# Substitutions in a nanobody against octopus gamma-glutamylcyclotransferase

A loop tryptophan, next in sequence to an isoleucine and a threonine, marks this site on gamma-glutamylcyclotransferase from Octopus. Nearby helices add a mixture of charged and aliphatic side chains. Every structure here, and every verdict on binding, comes from computation rather than measurement.

Target sequence: MTGTFFYFAFGSNLLKERLLINNKTAIFKTVAKLENYCLKFAHKSITWCGHAATIVESKHDVVWGVVYEMNTSNMDSLDKQEGVDQNIYRPIEVRVKSMNDVTYDCRTYQLLGRDFGDPSPQYKDIIVRGALASGIPNDYIEFLKSIPDNGNKKKVPIYDEILSLLENSK

Starting nanobody: QVQLVETGGGLVQPGGSLKLSCAASGSELIINLMGWYRQAPGKQRELVATMTYRGLINSEDSVKGRFTISRDNAKNTVYLQMNSLKPEDTAVYYCNAQPWPFPGVEYWGQGTQVTVSS

Structure prediction before any mutation:
């Protein structure tokens, strides 16, 4: 018996190569939008040198992301990856809609903290690259590029690893 | 819950050596990034060296050639070999692990004191 669930990604997990490292059952399903939410950044990370992606309720706004189909046996692992056991992100259920108006009921993750700030340029770049690779609409990608960042120039080692992974896949 | 345990700190004379070790327990996840940061009295915590699961190394310029990072992925353990120690290397050394690329999720050890007497 196999069960699956849908996971909605809106941040760095837009880049499939990163998701698959610890979520090998994940299969890209579609690009989709989440209505009445907006993308924000909170919870400053020392190793990423900037604030992490979250979503907050915001009437008339839209968050674009991707839907992955994942084996239900992966759910506990995904929760741990999101720091649910540390009260960093919490799981929520959202309804998203594909470009073809197909609706998906998805698990996604929202930061508990609300200390809003800016992402690092490195973190923003990963989000943009994931959005491009996944086929998110161009006007949303231009929106992502327009998000203010904190201008961080310190090394972000995990960003360098991601770039290395992308270079090897060419 | 991921727990990080550092060992290997201590008091050493200038020019001496220490080897730090940090084991991550409680995780079935691949830990993408492990490494070391340090914090001297009155200063900000700063990067010393990190190593990704795939072997990419980043080091602060002031420690290049003196400090060597390595890791054993099967044991989720990272090591820092510190040679030619100087008084300015005195600090609390913290192990850091990030099993996921989200900036909000990272783990820190309790720290181990390294003291280089002048």
């Amino acid at each position: 018996m196999t069960g699956t669930f849908f996971y909605f990604a809106f941040g760095s997990n837009l880049l499939k190569e990163r998701l698959l490292i610890n979520n090998k059952t994940a299969i890209f399903k579609t690009v989709a939008k989440l209505e009445n939410y907006c993308l924000k950044f909170a919870h400053k990370s020392i190793t990423w040198c900037g604030h992490a992606a979250t979503i907050v309720e915001s009437k008339h706004d839209v968050v674009w992301g991707v839907v992955y189909e994942m084996n239900t046996s992966n759910m506990d692992s995904l929760d741990k990856q999101e720091g649910v056991d540390q009260n960093i992100y919490r799981p929520i259920e959202v309804r998203v809609k594909s470009m073809n108006d197909v609706t998906y009921d998805c698990r996604t993750y929202q930061l508990l903290g609300r200390d809003f700030g800016d992402p690092s340029p490195q973190y923003k770049d990963i989000i943009v690259r994931g959005a491009l690779a996944s086929g998110i609409p161009n006007d949303y990608i231009e929106f992502l590029k327009s998000i203010p960042d904190n201008g961080n120039k310190k090394k972000v080692p995990i960003y360098d690893e991601i770039l290395s992974l992308l270079e090897n896949s060419k | 819950q991921v727990q990080l345990v550092e060992t290997g700190g201590g008091l050493v004379q200038p020019g001496g050596s220490l080897k730090l070790s940090c084991a991550a327990s409680g995780s079935e996840l691949i830990i993408n990034l492990m490494g070391w940061y340090r914090q001297a009295p009155g200063k900000q915590r700063e990067l010393v060296a990190t190593m990704t699961y795939r072997g990419l190394i980043n080091s602060e310029d002031s420690v290049k050639g003196r400090f060597t990072i390595s890791r054993d992925n099967a044991k989720n353990t990272v090591y820092l070999q510190m040679n030619s120690l100087k008084p300015e290397d005195t600090a609390v050394y913290y192990c850091n692990a990030q099993p996921w690329p989200f900036p909000g999720v990272e783990y820190w050890g309790q720290g181990t004191q390294v003291t280089v007497s002048s």

Residues are numbered sequentially along each chain, without an antibody scheme. At the start, the binder's CDR1 lies against target I21 and N22, and CDR2 follows target K155 to L165. CDR3 reaches from that tryptophan, W48, across to target E82 and Q86. Each mutant is compared with the working design, the best-ranked sequence up to that point.

## F102N

Computed binding goes up sharply with F102N in CDR3. The phenylalanine rests against target S12, N13 and E82, whereas the asparagine hydrogen bonds to target E82 and Y89. A compact amide probably suits these polar groups better than a ring that cannot pair with them. Elsewhere, binder R54 gains a salt bridge to target E161. This mutant becomes the working design.

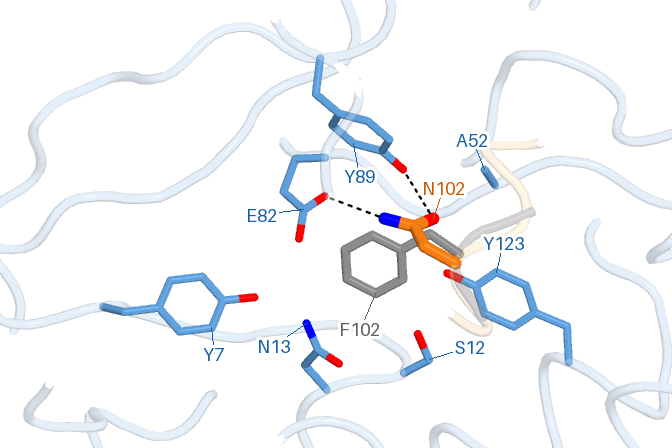
F102N is shown with the old side chain in gray, the new one in orange, and target residues including S12, N13, E82 and Y89 in blue. Dashes in these pictures mark polar contacts in a single prediction; a bond that most other predictions lack is treated as absent in the text.

## P103L

P103L, at the next CDR3 position, ranks far worse. The proline nestles against target W48, A52 and Y123 while its backbone hydrogen bonds to target S45. The mutant cannot be placed reliably on the target, so there are no new contacts to interpret. Proline stays.

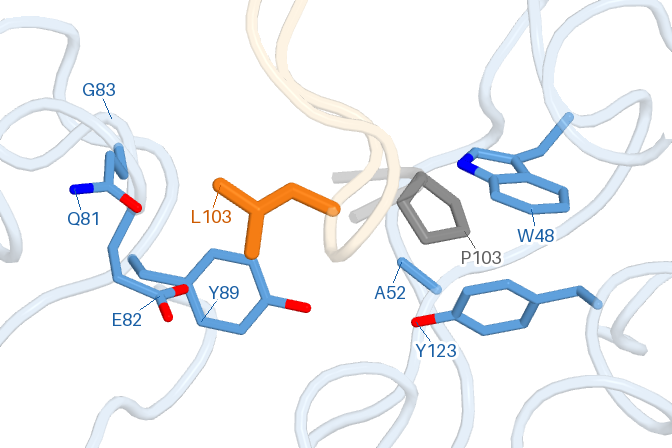
P103L appears among target residues including W48, A52, E82 and Y123.

## E28D

The prediction is about level after E28D in CDR1. Neither glutamate nor the shorter aspartate holds a consistent contact with the target here, and the charge is conserved, which likely explains the indifference. The working design keeps E28.

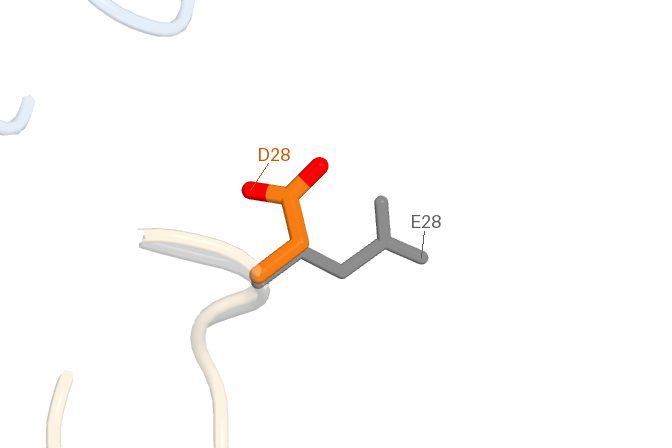
E28D is shown with no target residue close enough to draw.

## S59V

S59V in CDR2 ranks about the same as the working design. Serine only grazes target K155, and valine finds no lasting partner. The hydrogen bond from binder R54 to target S164 is among the contacts that disappear, without evident cost. The substitution is not carried forward.

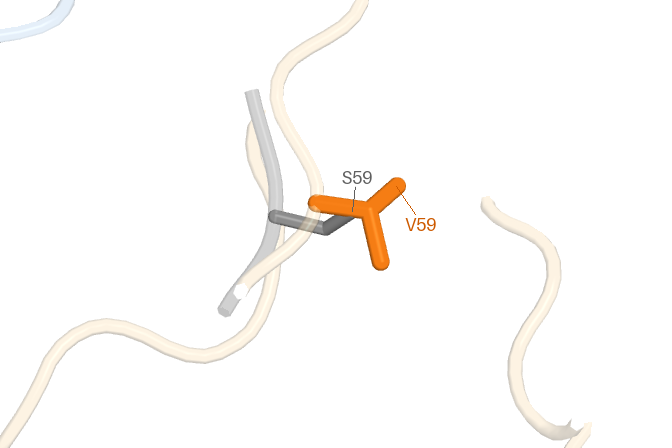
S59V is shown without target residues, none being within drawing range.

## N96Y

The CDR3 mutant N96Y comes out far behind in the prediction. Asparagine hardly reaches target T47, while tyrosine presses against it and forms a hydrogen bond. However, binder R45, L47 and T50 lose their respective contacts with target I46, K155 and P157. The bulky ring may prop this face of the nanobody away from the target. N96 is retained.

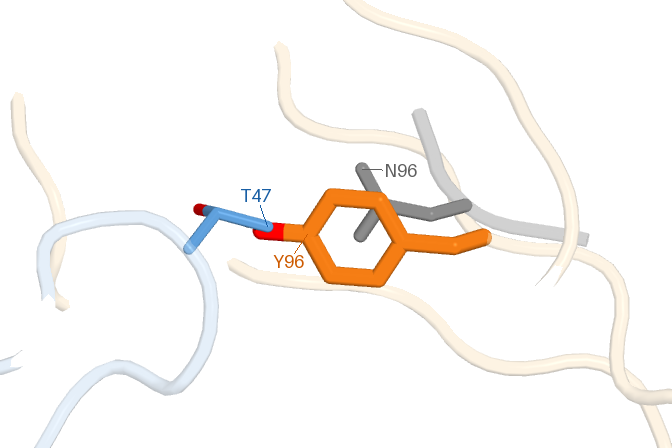
N96Y is shown beside target T47.

## N102R

With N102R in CDR3, computed binding goes down. Arginine forms a salt bridge to target E82 but gives up asparagine's hydrogen bond to target Y89. Binder P103 also loses its bond to target S45, as does binder E106 to the backbone of target T47. The long side chain seems to unsettle the loop despite its complementary charge, and N102 stays.

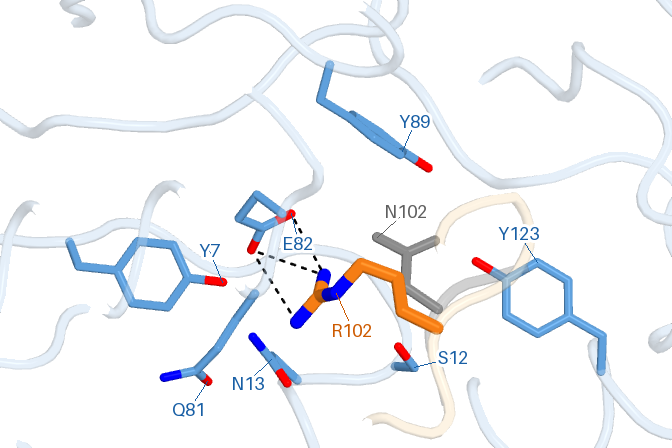
N102R appears with target neighbors including Q81, E82 and Y89.

## P103F

P103F in CDR3 is expected to reduce affinity greatly. Phenylalanine keeps proline's target neighbors W48, A52 and Y123 and adds H51, but the backbone hydrogen bond to target S45 disappears. So does the bond from binder N102 to target Y89. Extra nonpolar surface apparently cannot replace the loop geometry that proline supports. The working design is unchanged.

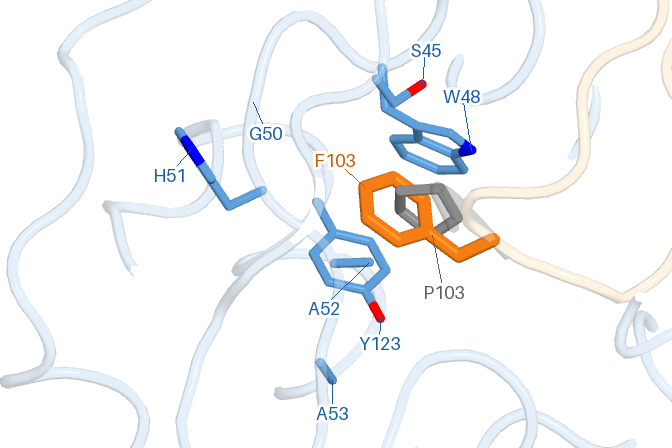
P103F is drawn with target residues including S45, W48, H51, A52 and Y123.

## V105L

V105L in CDR3 ranks worse. Valine fits against target E82, G83, I88 and Y89, whereas leucine leaves them and meets target Q81. This suggests a recess sized for the shorter, beta-branched residue. A new salt bridge between binder E28 and target K80 does not make up the difference, so valine remains.

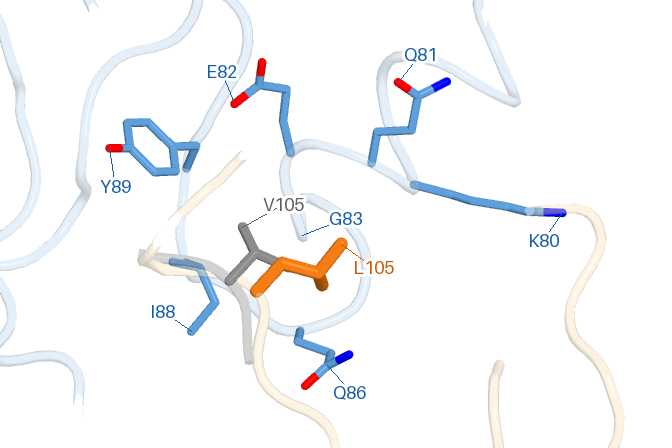
V105L is shown near target residues including Q81, E82, G83, I88 and Y89.

## W100R + Y107K

The CDR3 pair W100R + Y107K comes out behind in the prediction. Tryptophan's contacts with target N13 and L19 give way to an arginine that lies on target Q81 and forms a salt bridge with E82. Tyrosine hydrogen bonds to target Q86 and the K80 backbone, while lysine only brushes Q86. Losing either aromatic residue could be responsible, and neither substitution is kept.

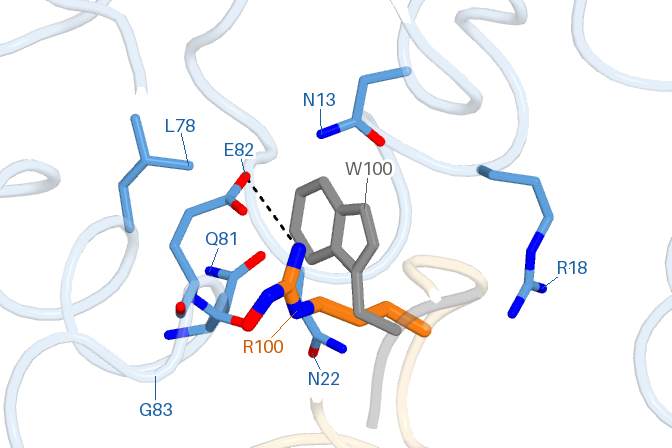
W100R is drawn with target residues including N13, R18, Q81 and E82.

## N32Y + P103E

Together, N32Y + P103E rank far worse. In the working design, N32 of CDR1 skims target R18, I158 and E161, while P103 of CDR3 sits against target W48, A52 and Y123. The mutant has no dependable modelled arrangement. Earlier results make the loss of proline a plausible cause, although the tyrosine's share is unknown. Both substitutions are dropped.

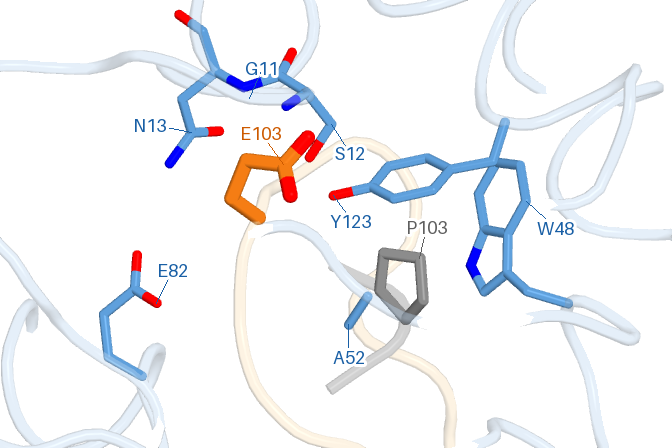
P103E, with the mutant laid onto the earlier design's pose, appears among target residues including W48, A52, E82 and Y123.

## E106L

Computed binding falls steeply with E106L in CDR3. Glutamate hydrogen bonds to target S45 and T47 and to the backbone of I46 and T47. Leucine offers only a nonpolar contact with target I46, and binder Y37 and R45 lose contacts on the same loop. The carboxylate probably anchors this segment by accepting bonds from its hydroxyls and backbone amides. E106 stays.

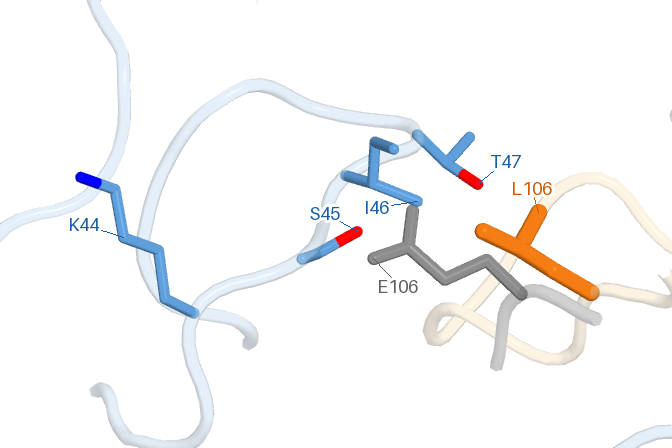
E106L is shown alongside target K44, S45, I46 and T47.

## P101T

P101T in CDR3 comes out ahead in the prediction. Proline touches target R18 and I162, with a backbone hydrogen bond to W48. Threonine instead bonds through its backbone to target R18 and leans on Q81. Binder N102 gains a backbone-to-backbone bond with target Q81, and binder W100 reaches target E161, although binder T52 loses its hydrogen bond there.

Releasing proline's constraint may let CDR3 settle more favorably. P101T joins the working design.

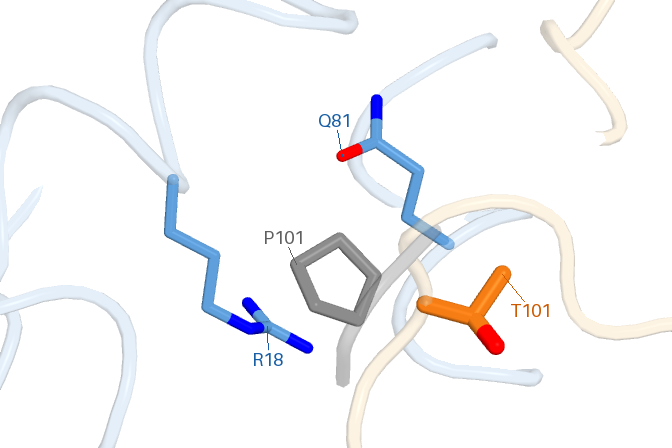
P101T is shown with target R18 and Q81, the old binder laid onto the new pose.

## P103L in the T101 background

Made alongside T101, P103L ranks far worse. Leucine keeps the backbone bond to target S45 and adds one to I46, but trades proline's target partners W48 and Y123 for others, including H43, I88 and Y89. The nanobody moves on the target, and its framework Y37 leaves target I46 and T47. That displacement likely outweighs the local gains, and proline is retained.

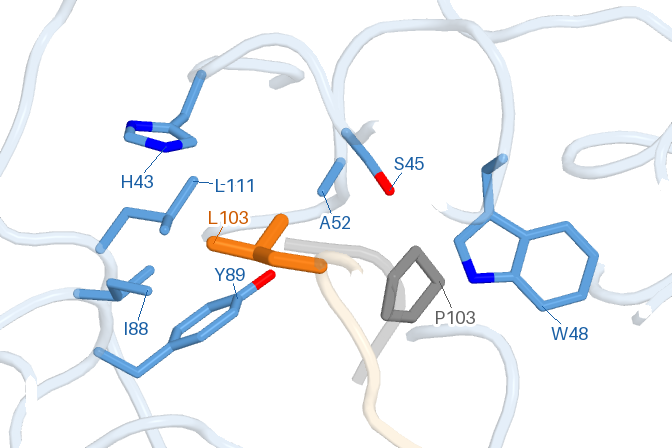
P103L appears with target residues including H43, S45, W48, I88 and Y89.

## T52S + N58D

T52S + N58D, both in CDR2, are expected to enhance affinity. Serine hydrogen bonds to target E161, which threonine merely rests against in the working design. Aspartate preserves asparagine's contact with target P157 and also meets D160, despite their like charges. Binder L56 regains contact with target E161.

The serine's bond may help, but neither substitution is examined alone, so the credit belongs to the pair. Both enter the working design.

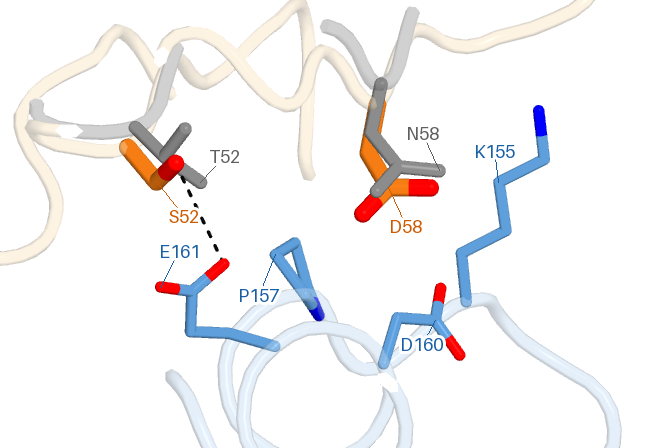
T52S + N58D are drawn with target K155, P157, D160 and E161.

## P103S

P103S in CDR3 sends computed binding far down. Proline lies against target W48 and Y123 and bonds to S45, whereas the serine mutant yields no trustworthy placement. Since serine is small, excess bulk is unlikely to be the whole explanation at this position. The working design keeps P103.

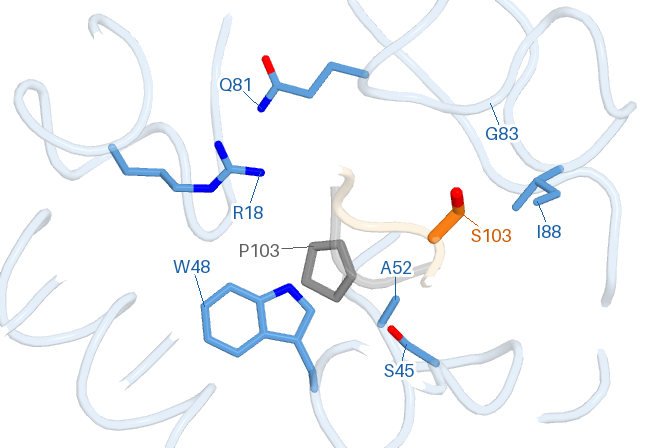
P103S is shown among target residues including S45, W48 and A52.

## P103R

The P103R mutant lands far behind in the prediction. Arginine reaches target Y89 and forms a salt bridge with E82, abandoning proline's target partners S45, W48 and Y123. Binder Y37 also loses target I46 and T47. An ion pair appears to be a poor exchange for proline's shape and rigidity, and the substitution is discarded.

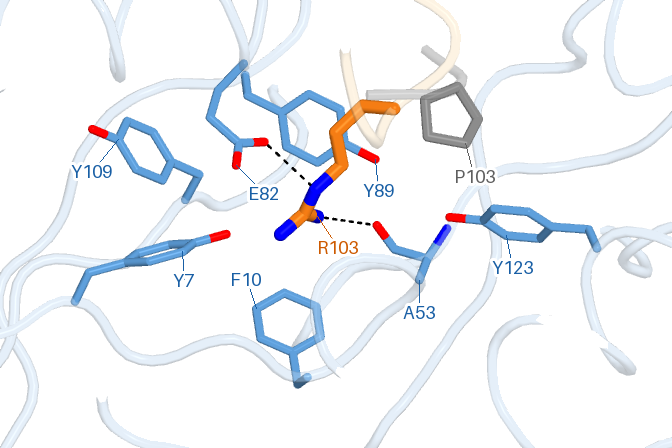
P103R appears with target residues including E82, Y89 and Y123.

## P99L

P99L in CDR3 leaves computed binding essentially unchanged. Proline makes only glancing contact with target N22, while the leucine backbone hydrogen bonds to it. The contacts do not explain why the added bond brings no gain. The working design retains P99.

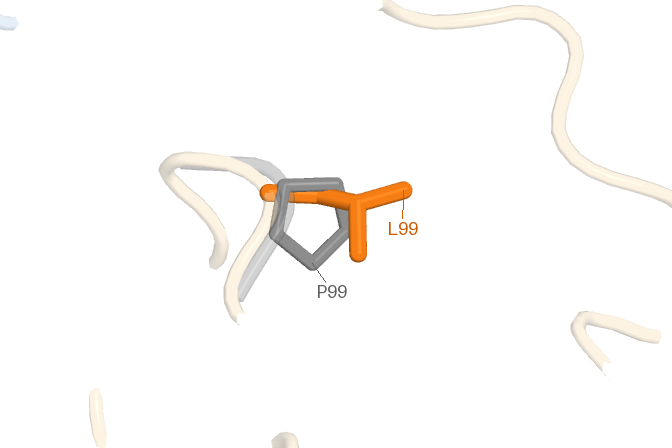
P99L is shown with no target residue near enough to include.

## R54Y + N102K

R54Y + N102K ranks far worse than the working design. In CDR2, R54 forms a salt bridge with target E161, hydrogen bonds to S164 and lies along L165. In CDR3, N102 engages target Q81, E82 and Y89. The modelled mutant is too uncertain to show what replaces these contacts, and either substitution could be at fault. Neither is adopted.

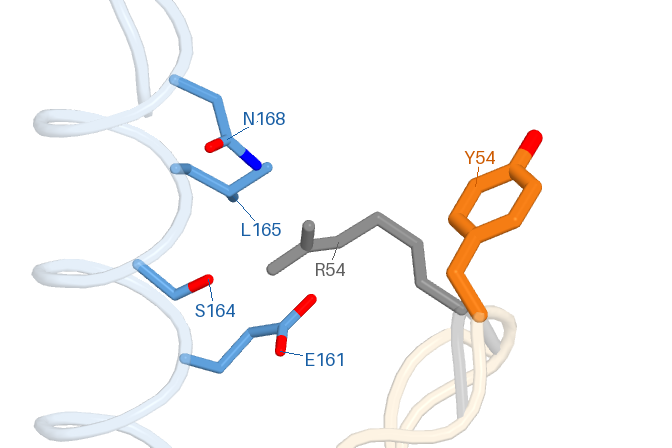
R54Y, with the mutant laid onto the earlier design's pose, is shown beside target E161, S164, L165 and N168.

## The final design

The best design overall carries T52S + N58D + P101T + F102N. It ranks far better than the starting nanobody, and its interface is predicted with confidence.

Final sequence: QVQLVETGGGLVQPGGSLKLSCAASGSELIINLMGWYRQAPGKQRELVATMSYRGLIDSEDSVKGRFTISRDNAKNTVYLQMNSLKPEDTAVYYCNAQPWTNPGVEYWGQGTQVTVSS

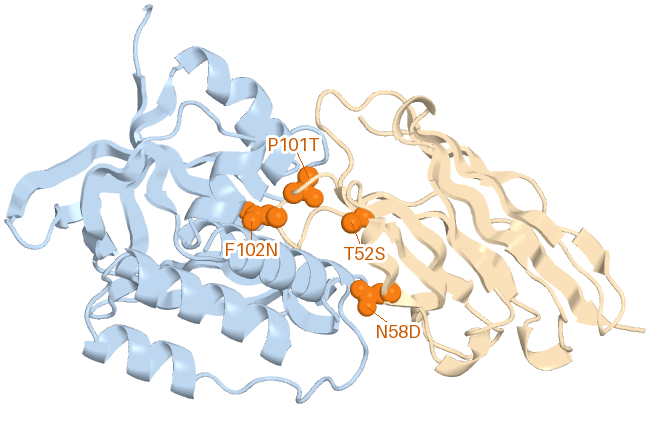
The whole final complex shows the target in pale blue, the binder in pale orange, and the side chains that differ from the start as orange spheres.

## What this target wants from a binder

The predictions favor a closely fitted CDR3. Binder position 103 calls for proline against target W48 and Y123, since every mutant replacing it ranks far worse. Position 106 favors glutamate over leucine, probably for its hydrogen bonds along target S45 to T47. Asparagine at 102 suits target E82 and Y89 better than phenylalanine or arginine, and valine at 105 is preferred to leucine. Each binder proline needs its own judgment: threonine ranks better at 101, and leucine is neutral at 99.

Around this core, the favored model lays binder W100 against target I21, I158, I162 and L165, and framework Y37 and W108 against target I46 and T47. In CDR2 it uses S52 and D58 together, with R54 paired to target E161. These supporting roles rest on modelled contacts or paired substitutions, so they are less certain.

The predictions argue against a bulky tyrosine at binder position 96 and against exchanging both W100 and Y107 for basic residues. They also discourage chasing target E82 with arginine, which forms the salt bridge from position 100, 102 or 103, each time in a mutant that ranks worse. They favor compact polar substitutions that add hydrogen bonds while preserving the binder's hold on target S45 to W48.